Scientist: The surface this nanobody covers is a stretch of helices, mixing acidic and hydrophobic side chains, on a DUF2383 domain-containing protein from Flavobacterium.

The target is: MNIKKSVDVLNNLIASHKDRVIAYQNAKKGFNENDLVQLFNEFEKTSNLFNEDLIFELNKINGATKENTKNHNFIDKIWGNLKMNILIKDKEEILNRLEYSEFEILKVYKNSLTNNTDFIPKKLNQILQQQQILLTNQHDKIKDLGDSMIAKSSMSF

The starting nanobody is: QVQLQESGGGSVQAGGSLTLSCAASGYTDGIIVMGWFRQAPGKENEGVAAILARDGRTTYADSVKGRFTISRDNAKDTVYLRMNSLKPEDTAIYYCASVVRFREDGTLSQYWGQGTQVTVSS

In silico complex, binder last:
Amino acid sequence: MNIKKSVDVLNNLIASHKDRVIAYQNAKKGFNENDLVQLFNEFEKTSNLFNEDLIFELNKINGATKENTKNHNFIDKIWGNLKMNILIKDKEEILNRLEYSEFEILKVYKNSLTNNTDFIPKKLNQILQQQQILLTNQHDKIKDLGDSMIAKSSMSF
Amino acid sequence: QVQLQESGGGSVQAGGSLTLSCAASGYTDGIIVMGWFRQAPGKENEGVAAILARDGRTTYADSVKGRFTISRDNAKDTVYLRMNSLKPEDTAIYYCASVVRFREDGTLSQYWGQGTQVTVSS
Repeated sequence: MNIKKSVDVLNNLIASHKDRVIAYQNAKKGFNENDLVQLFNEFEKTSNLFNEDLIFELNKINGATKENTKNHNFIDKIWGNLKMNILIKDKEEILNRLEYSEFEILKVYKNSLTNNTDFIPKKLNQILQQQQILLTNQHDKIKDLGDSMIAKSSMSF
Repeated sequence: QVQLQESGGGSVQAGGSLTLSCAASGYTDGIIVMGWFRQAPGKENEGVAAILARDGRTTYADSVKGRFTISRDNAKDTVYLRMNSLKPEDTAIYYCASVVRFREDGTLSQYWGQGTQVTVSS
């Protein structure tokens, strides 16, 4: 195990999930459909549960949190405009920004699993693989919802 | 950047058929949807048909349902609009349009062709 690389992977993913919780909390403000709000609550809960596991693994290796390091750039890309543009209540744009957030988080998992397989503990690798599978399913749901709604809206009659 | 080129317009008698084509080039991997709009003289643009790149689902304006069919090739770079049972009110400039998602920053952009004339005589 490389402790430095394991701490870096864990902190990056923990920060990504903190940002994901905020993303879905904000997205709910733009929807009144009960089933969509419940889906967003599920995804928020998923990130909180995943972070419990990741924080537990970080503590096992006596890793110090680097909480002053923000998740690199993807929150600024995704939610900066949403905050600044309170008038963007377009469900399609919110779903598109959520899809992009999901795509970016999955890249973080892919890079962590591809680039650090021999350097992180086998238990952590297994946890990340299991988390990646569920996140891929959740990404596919958001992408389908967003693409379908975008198609109707841009070709709207 | 995406470029769209329409073809297949022309003049037909009422009851006739035409097929329009739209070829996409450039960054076609980001295409979410392709479709057709039309503008008749003195009227606003209206959507005609659309096809979703993800799974091929289609949407039609009520005025063309059962008469028009949108389809795409397997490479998803060309979209067709088969127009049957044409009516004089189908006379318009038909525009191909697309919505594209860019993976670098997640932004959406709309692209339009130059249009092709369809004229249906009584």

Numbering runs sequentially along each chain, not by an antibody scheme. How do they meet?

Colleague: All structures and outcomes here are computed rather than measured, so real binding may differ. The binder's CDR2 arginines pair with target D144, its V33, F37 and A50 gather around target M155, and its CDR3 reaches target N96, E99 and Y100. Each candidate is compared with the baseline, the best design so far.

Scientist: What does R to I at position 101, in CDR3, do?

Colleague: It underperforms in silico. Arginine hydrogen-bonds to target N96 and forms salt bridges with E99 and D147, despite the positive K143 nearby. Isoleucine can do neither, which may be why it has no reliable placement.

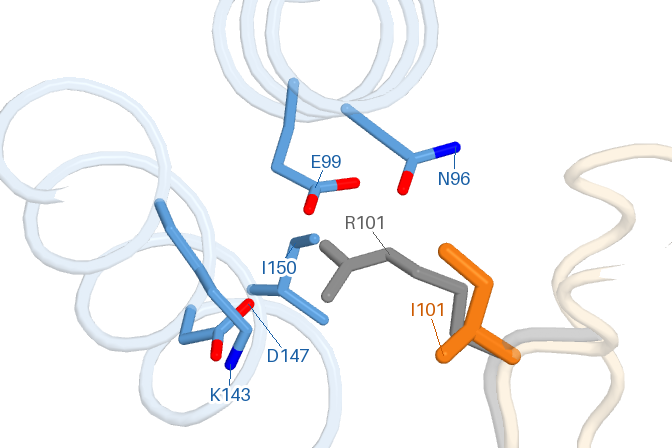
R to I at position 101, overlaid on the earlier pose, with the old side chain gray, the new one orange, and target residues including N96, E99 and D147 blue. In every panel, a dashed line is a polar contact in that particular model; the text goes by what most predictions agree on, which may be fewer bonds.

Scientist: And R to N at position 101?

Colleague: Predicted affinity falls, so arginine stays. The binding geometry is uncertain, but asparagine, though polar, probably lacks the reach and charge that those target acids suit.

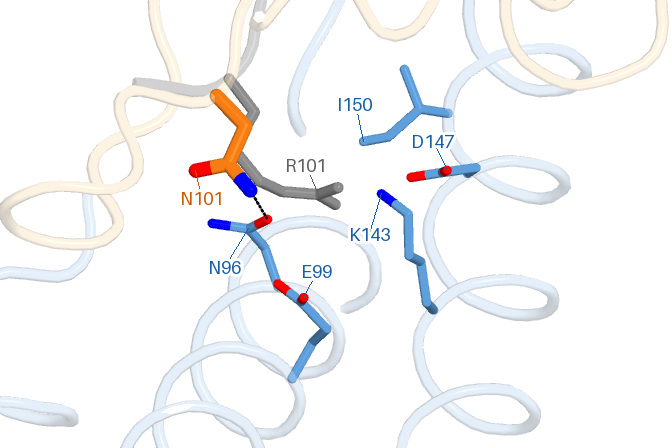
R to N at position 101, near target N96, E99 and D147.

Scientist: What about G to F at position 106, also in CDR3?

Colleague: The modelled interface improves, and this becomes the baseline. The backbone hydrogen bond to target N96 persists, while the ring lies against target K77, I78, R97 and Y100. Covering that surface apparently outweighs losing the salt bridge from binder R101 to target E99 and a backbone hydrogen bond to target Y100.

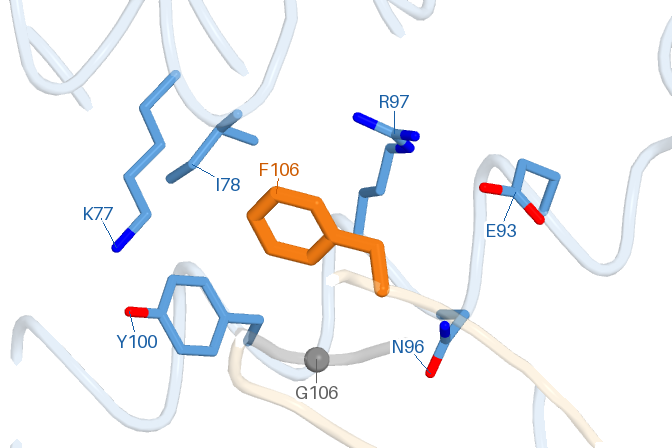
G to F at position 106, with target K77, I78, R97 and Y100.

Scientist: Then F to D at position 106?

Colleague: That is predicted to be severely damaging, and phenylalanine remains. No dependable arrangement emerges. A small, charged carboxylate is presumably a poor substitute for a ring against target I78 and Y100.

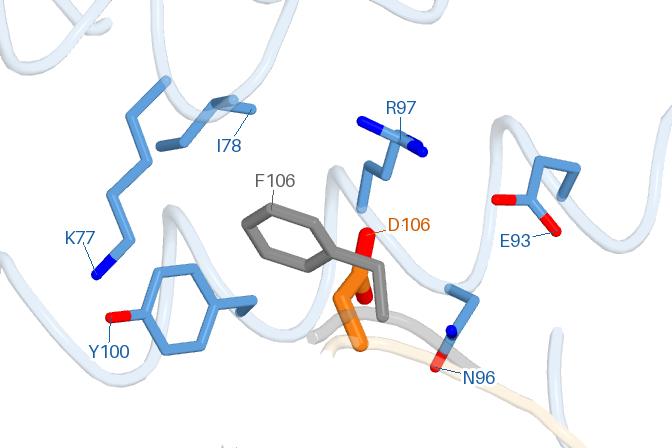
F to D at position 106, overlaid on the earlier pose beside target K77, I78 and Y100.

Scientist: How about T to N at position 59 in CDR2, with R to T at position 103 in CDR3?

Colleague: The pair outperforms the baseline in silico and is carried forward. N59 only grazes target F157, where threonine rested, and T103 gives up arginine's salt bridge to target E99 and its aromatic packing. Elsewhere, binder R101 regains its bridge to E99, and CDR3 adds backbone hydrogen bonds to target R97 and Y100. The loop may settle better, but neither swap can take the credit alone.

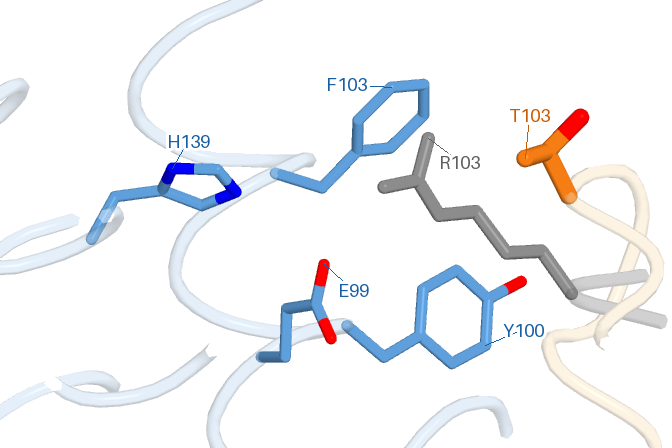
R to T at position 103, facing target E99, Y100 and F103.

Scientist: What happens with Q to R at position 110, in CDR3?

Colleague: Predicted affinity falls sharply, so the swap is dropped. Glutamine only brushes target S154, and the arginine candidate cannot be placed with confidence. So faint a contact doesn't explain the loss.

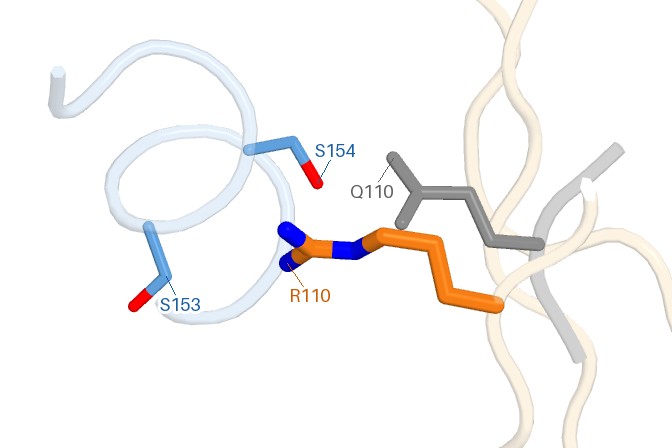
Q to R at position 110, beside target S153 and S154.

Scientist: And L to F at position 108, in the same loop?

Colleague: The modelled interface deteriorates, and leucine stays. The ring keeps leucine's contacts with target N96 and I150 and adds I88, so the contacts offer no clear reason.

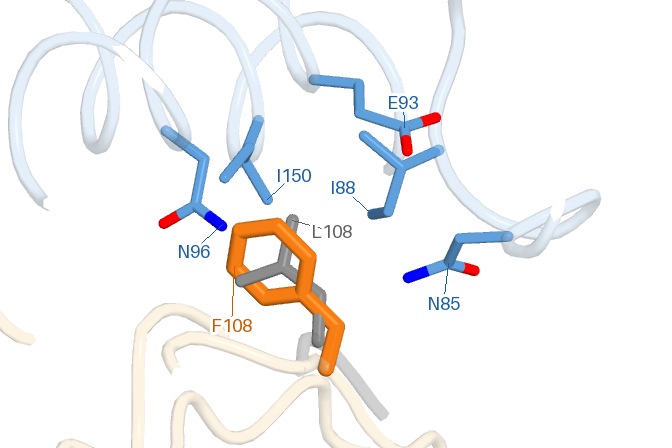
L to F at position 108, among target I88, N96 and I150.

Scientist: Suppose T to Y at position 103 comes with Q to R at position 110?

Colleague: Predicted affinity rises, and both enter the baseline. R110 now rests on target S154 and hydrogen-bonds to its backbone, while Y103 skims target F103 and K143. Since R110 alone fares badly, its effect appears to depend on the residue at 103.

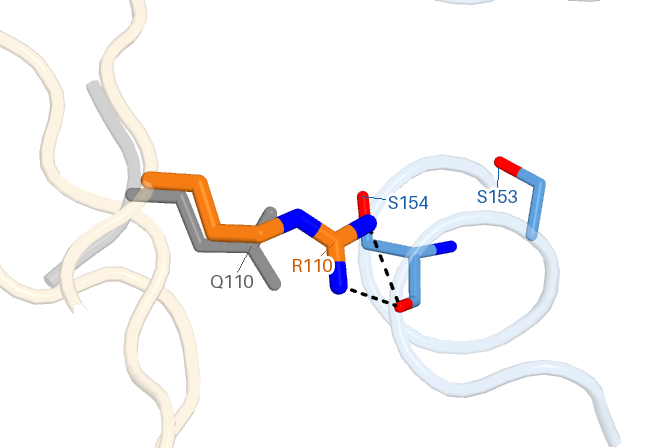
Q to R at position 110, with target S153 and S154.

Scientist: What does F to D at position 106 do in this setting?

Colleague: It underperforms badly in silico and is discarded. The ring here lies along target E99, Y100 and F103. Aspartate's placement is unresolved, but it would probably forfeit that packing and bring negative charge near E99.

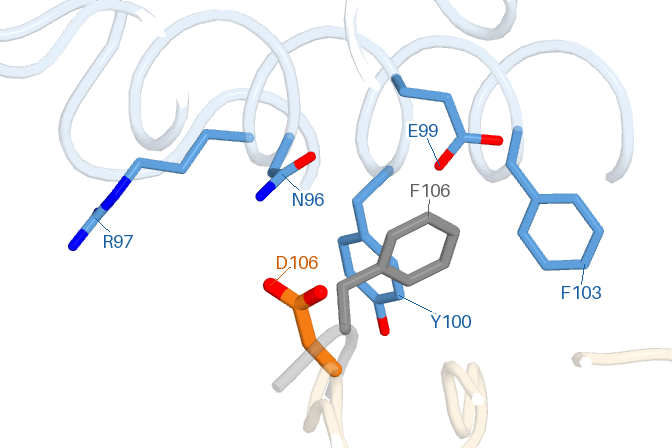
F to D at position 106, near target E99, Y100 and F103.

Scientist: And R to K at position 101, with F to L at position 106?

Colleague: Predicted affinity falls steeply, so neither is kept. Lysine preserves the bonds to target N96, E99 and D147, but leucine retains only Y100 of the ring's packing partners. Binder R54 also loses its salt bridge to target D144. Reduced packing may contribute, though the swaps cannot be separated.

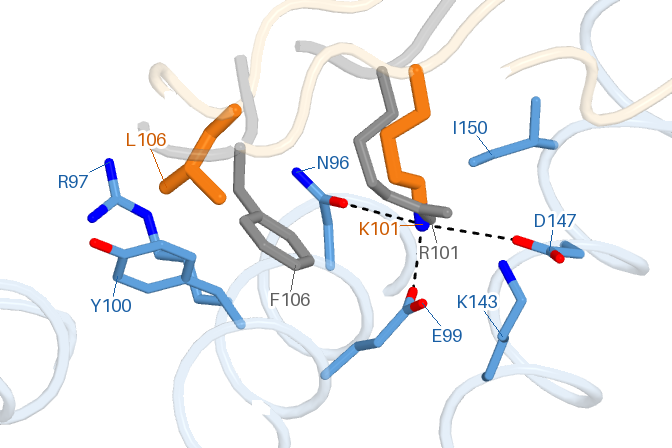
R to K at position 101 and F to L at position 106, with target N96, E99, Y100 and D147.

Scientist: What of R to N at position 101, plus D to Q at position 105 in CDR3?

Colleague: Together they are predicted to be highly damaging, leaving the baseline unchanged. Neither residue gets a trustworthy position. Binder D105 has only glancing contact with target R97 and Y100, so losing arginine's salt bridges is the likelier cause, consistent with N101 alone.

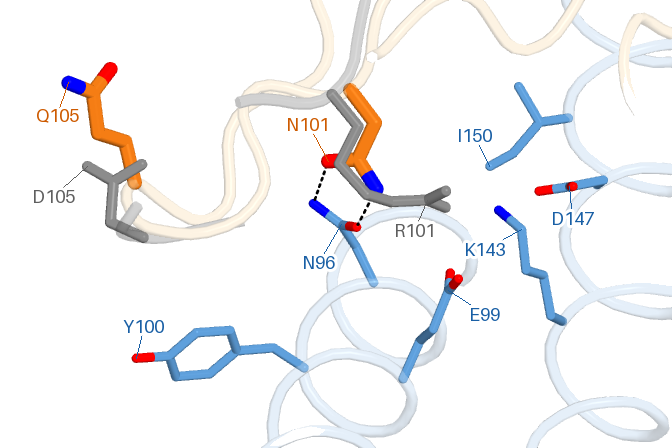
R to N at position 101 and D to Q at position 105, with target E99, Y100 and D147.

Scientist: How does L to R at position 52 in CDR2 fare with D to Y at position 105?

Colleague: This candidate underperforms in silico and is set aside. Position 52 trades contact with target D147 for S148 and A151, and binder R57 loses its hydrogen bond to S148. Y105 makes a backbone hydrogen bond to target R97, perhaps too little to offset a disturbed CDR2.

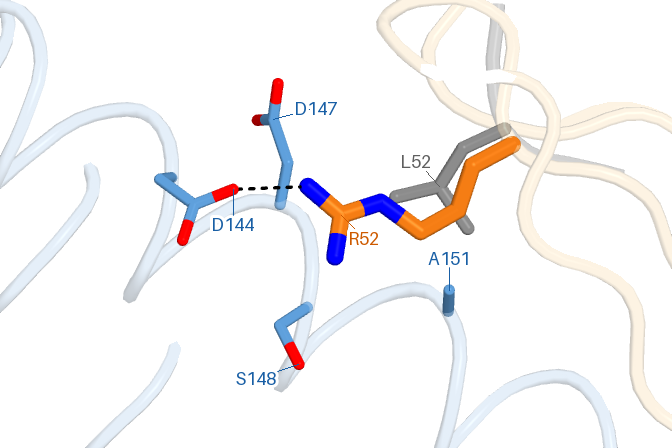
L to R at position 52, near target D147, S148 and A151.

Scientist: Consider A to W at position 50 in CDR2, with S to F at position 98 and F to Y at position 106 in CDR3.

Colleague: The combination is predicted to be advantageous and becomes the baseline. W50 keeps target M155 and exchanges F157 for A151. Y106 sits against target K77, I78 and Y100 and hydrogen-bonds to target E104, as a hydroxyl allows, though its backbone bond to target N96 goes. Position 98 has no consistent target contact before or after. Binder R54 gains a salt bridge to target D140, while binder R101 loses its bridge to E99. No single swap is isolated.

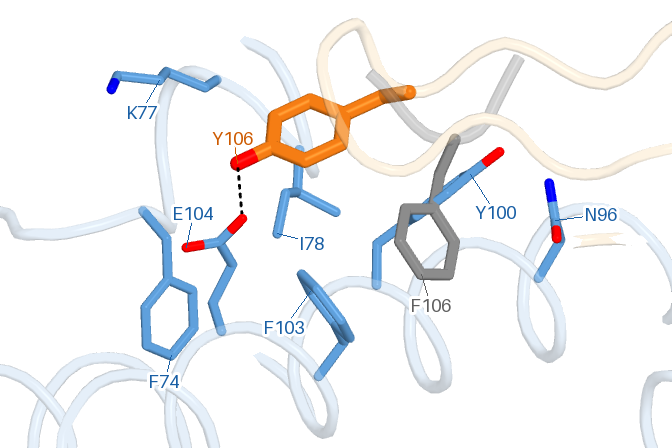
F to Y at position 106, among target K77, I78, Y100 and E104.

Scientist: What about W to E at position 50, Y to M at position 103 and Y to K at position 106?

Colleague: The modelled interface deteriorates greatly, with no credible arrangement, so the aromatics stay. The swaps remove rings from target M155, F103 and Y100 and put charges at 50 and 106, which plausibly suits these hydrophobic patches poorly.

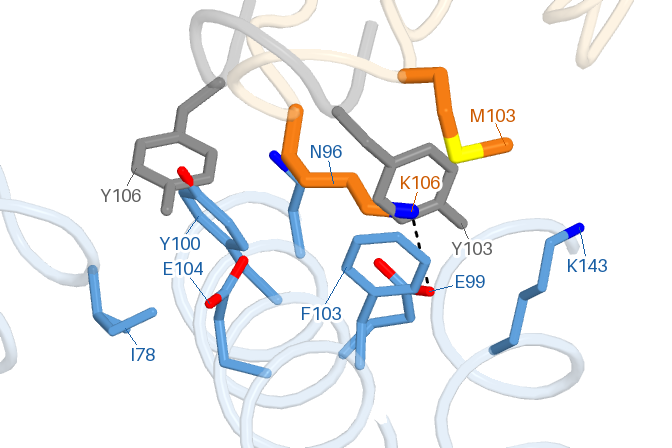
Y to K at position 106 and Y to M at position 103, with target I78, Y100 and F103.

Scientist: And Y to R at position 103?

Colleague: Predicted affinity falls, and tyrosine is retained. In this baseline it hydrogen-bonds to target E99 and nestles against Y100 and F103. Arginine forms a salt bridge with E99 and keeps F103 but loses Y100. Binder R101 regains its E99 bridge, while binder R57 loses target S148. Aromatic packing seems worth more here than added charge pairing.

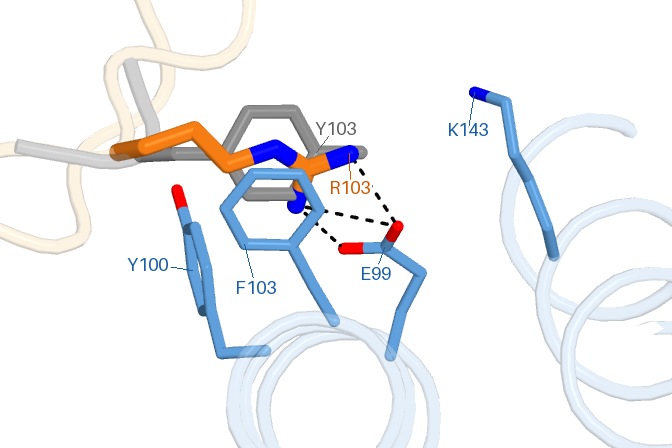
Y to R at position 103, beside target E99, Y100 and F103.

Scientist: Which design comes out best overall?

Colleague: The one carrying W50, N59, F98, Y103, Y106 and R110. It far outperforms the start in silico, with a confidently predicted interface.

Its sequence is: QVQLQESGGGSVQAGGSLTLSCAASGYTDGIIVMGWFRQAPGKENEGVAWILARDGRTNYADSVKGRFTISRDNAKDTVYLRMNSLKPEDTAIYYCAFVVRFYEDYTLSRYWGQGTQVTVSS

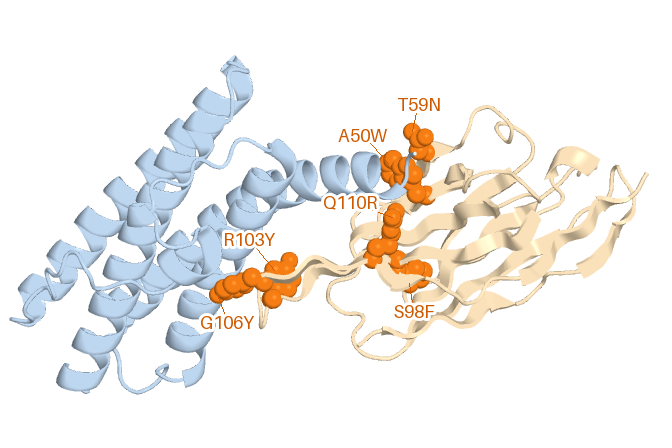
The whole final complex, with the target pale blue, the binder pale orange and side chains that differ from the start as orange spheres.

Scientist: So what does this target want from a binder?

Colleague: The predictions favor arginine at binder position 101, reaching target N96 and D147, and an aromatic ring at 106, against target I78 and Y100. In the final setting they prefer tyrosine to arginine at 103. Hydrophobic binder residues 33, 37 and 50 cover target M155, leucines at 52 and 108 meet target D147 and I150, and binder R54 pairs with target D140 and D144, though several of these are never varied alone. The predictions argue against shorter, neutral residues at 101, aspartate at 106 and phenylalanine at 108, and they support arginine at 110 only in combination with other swaps.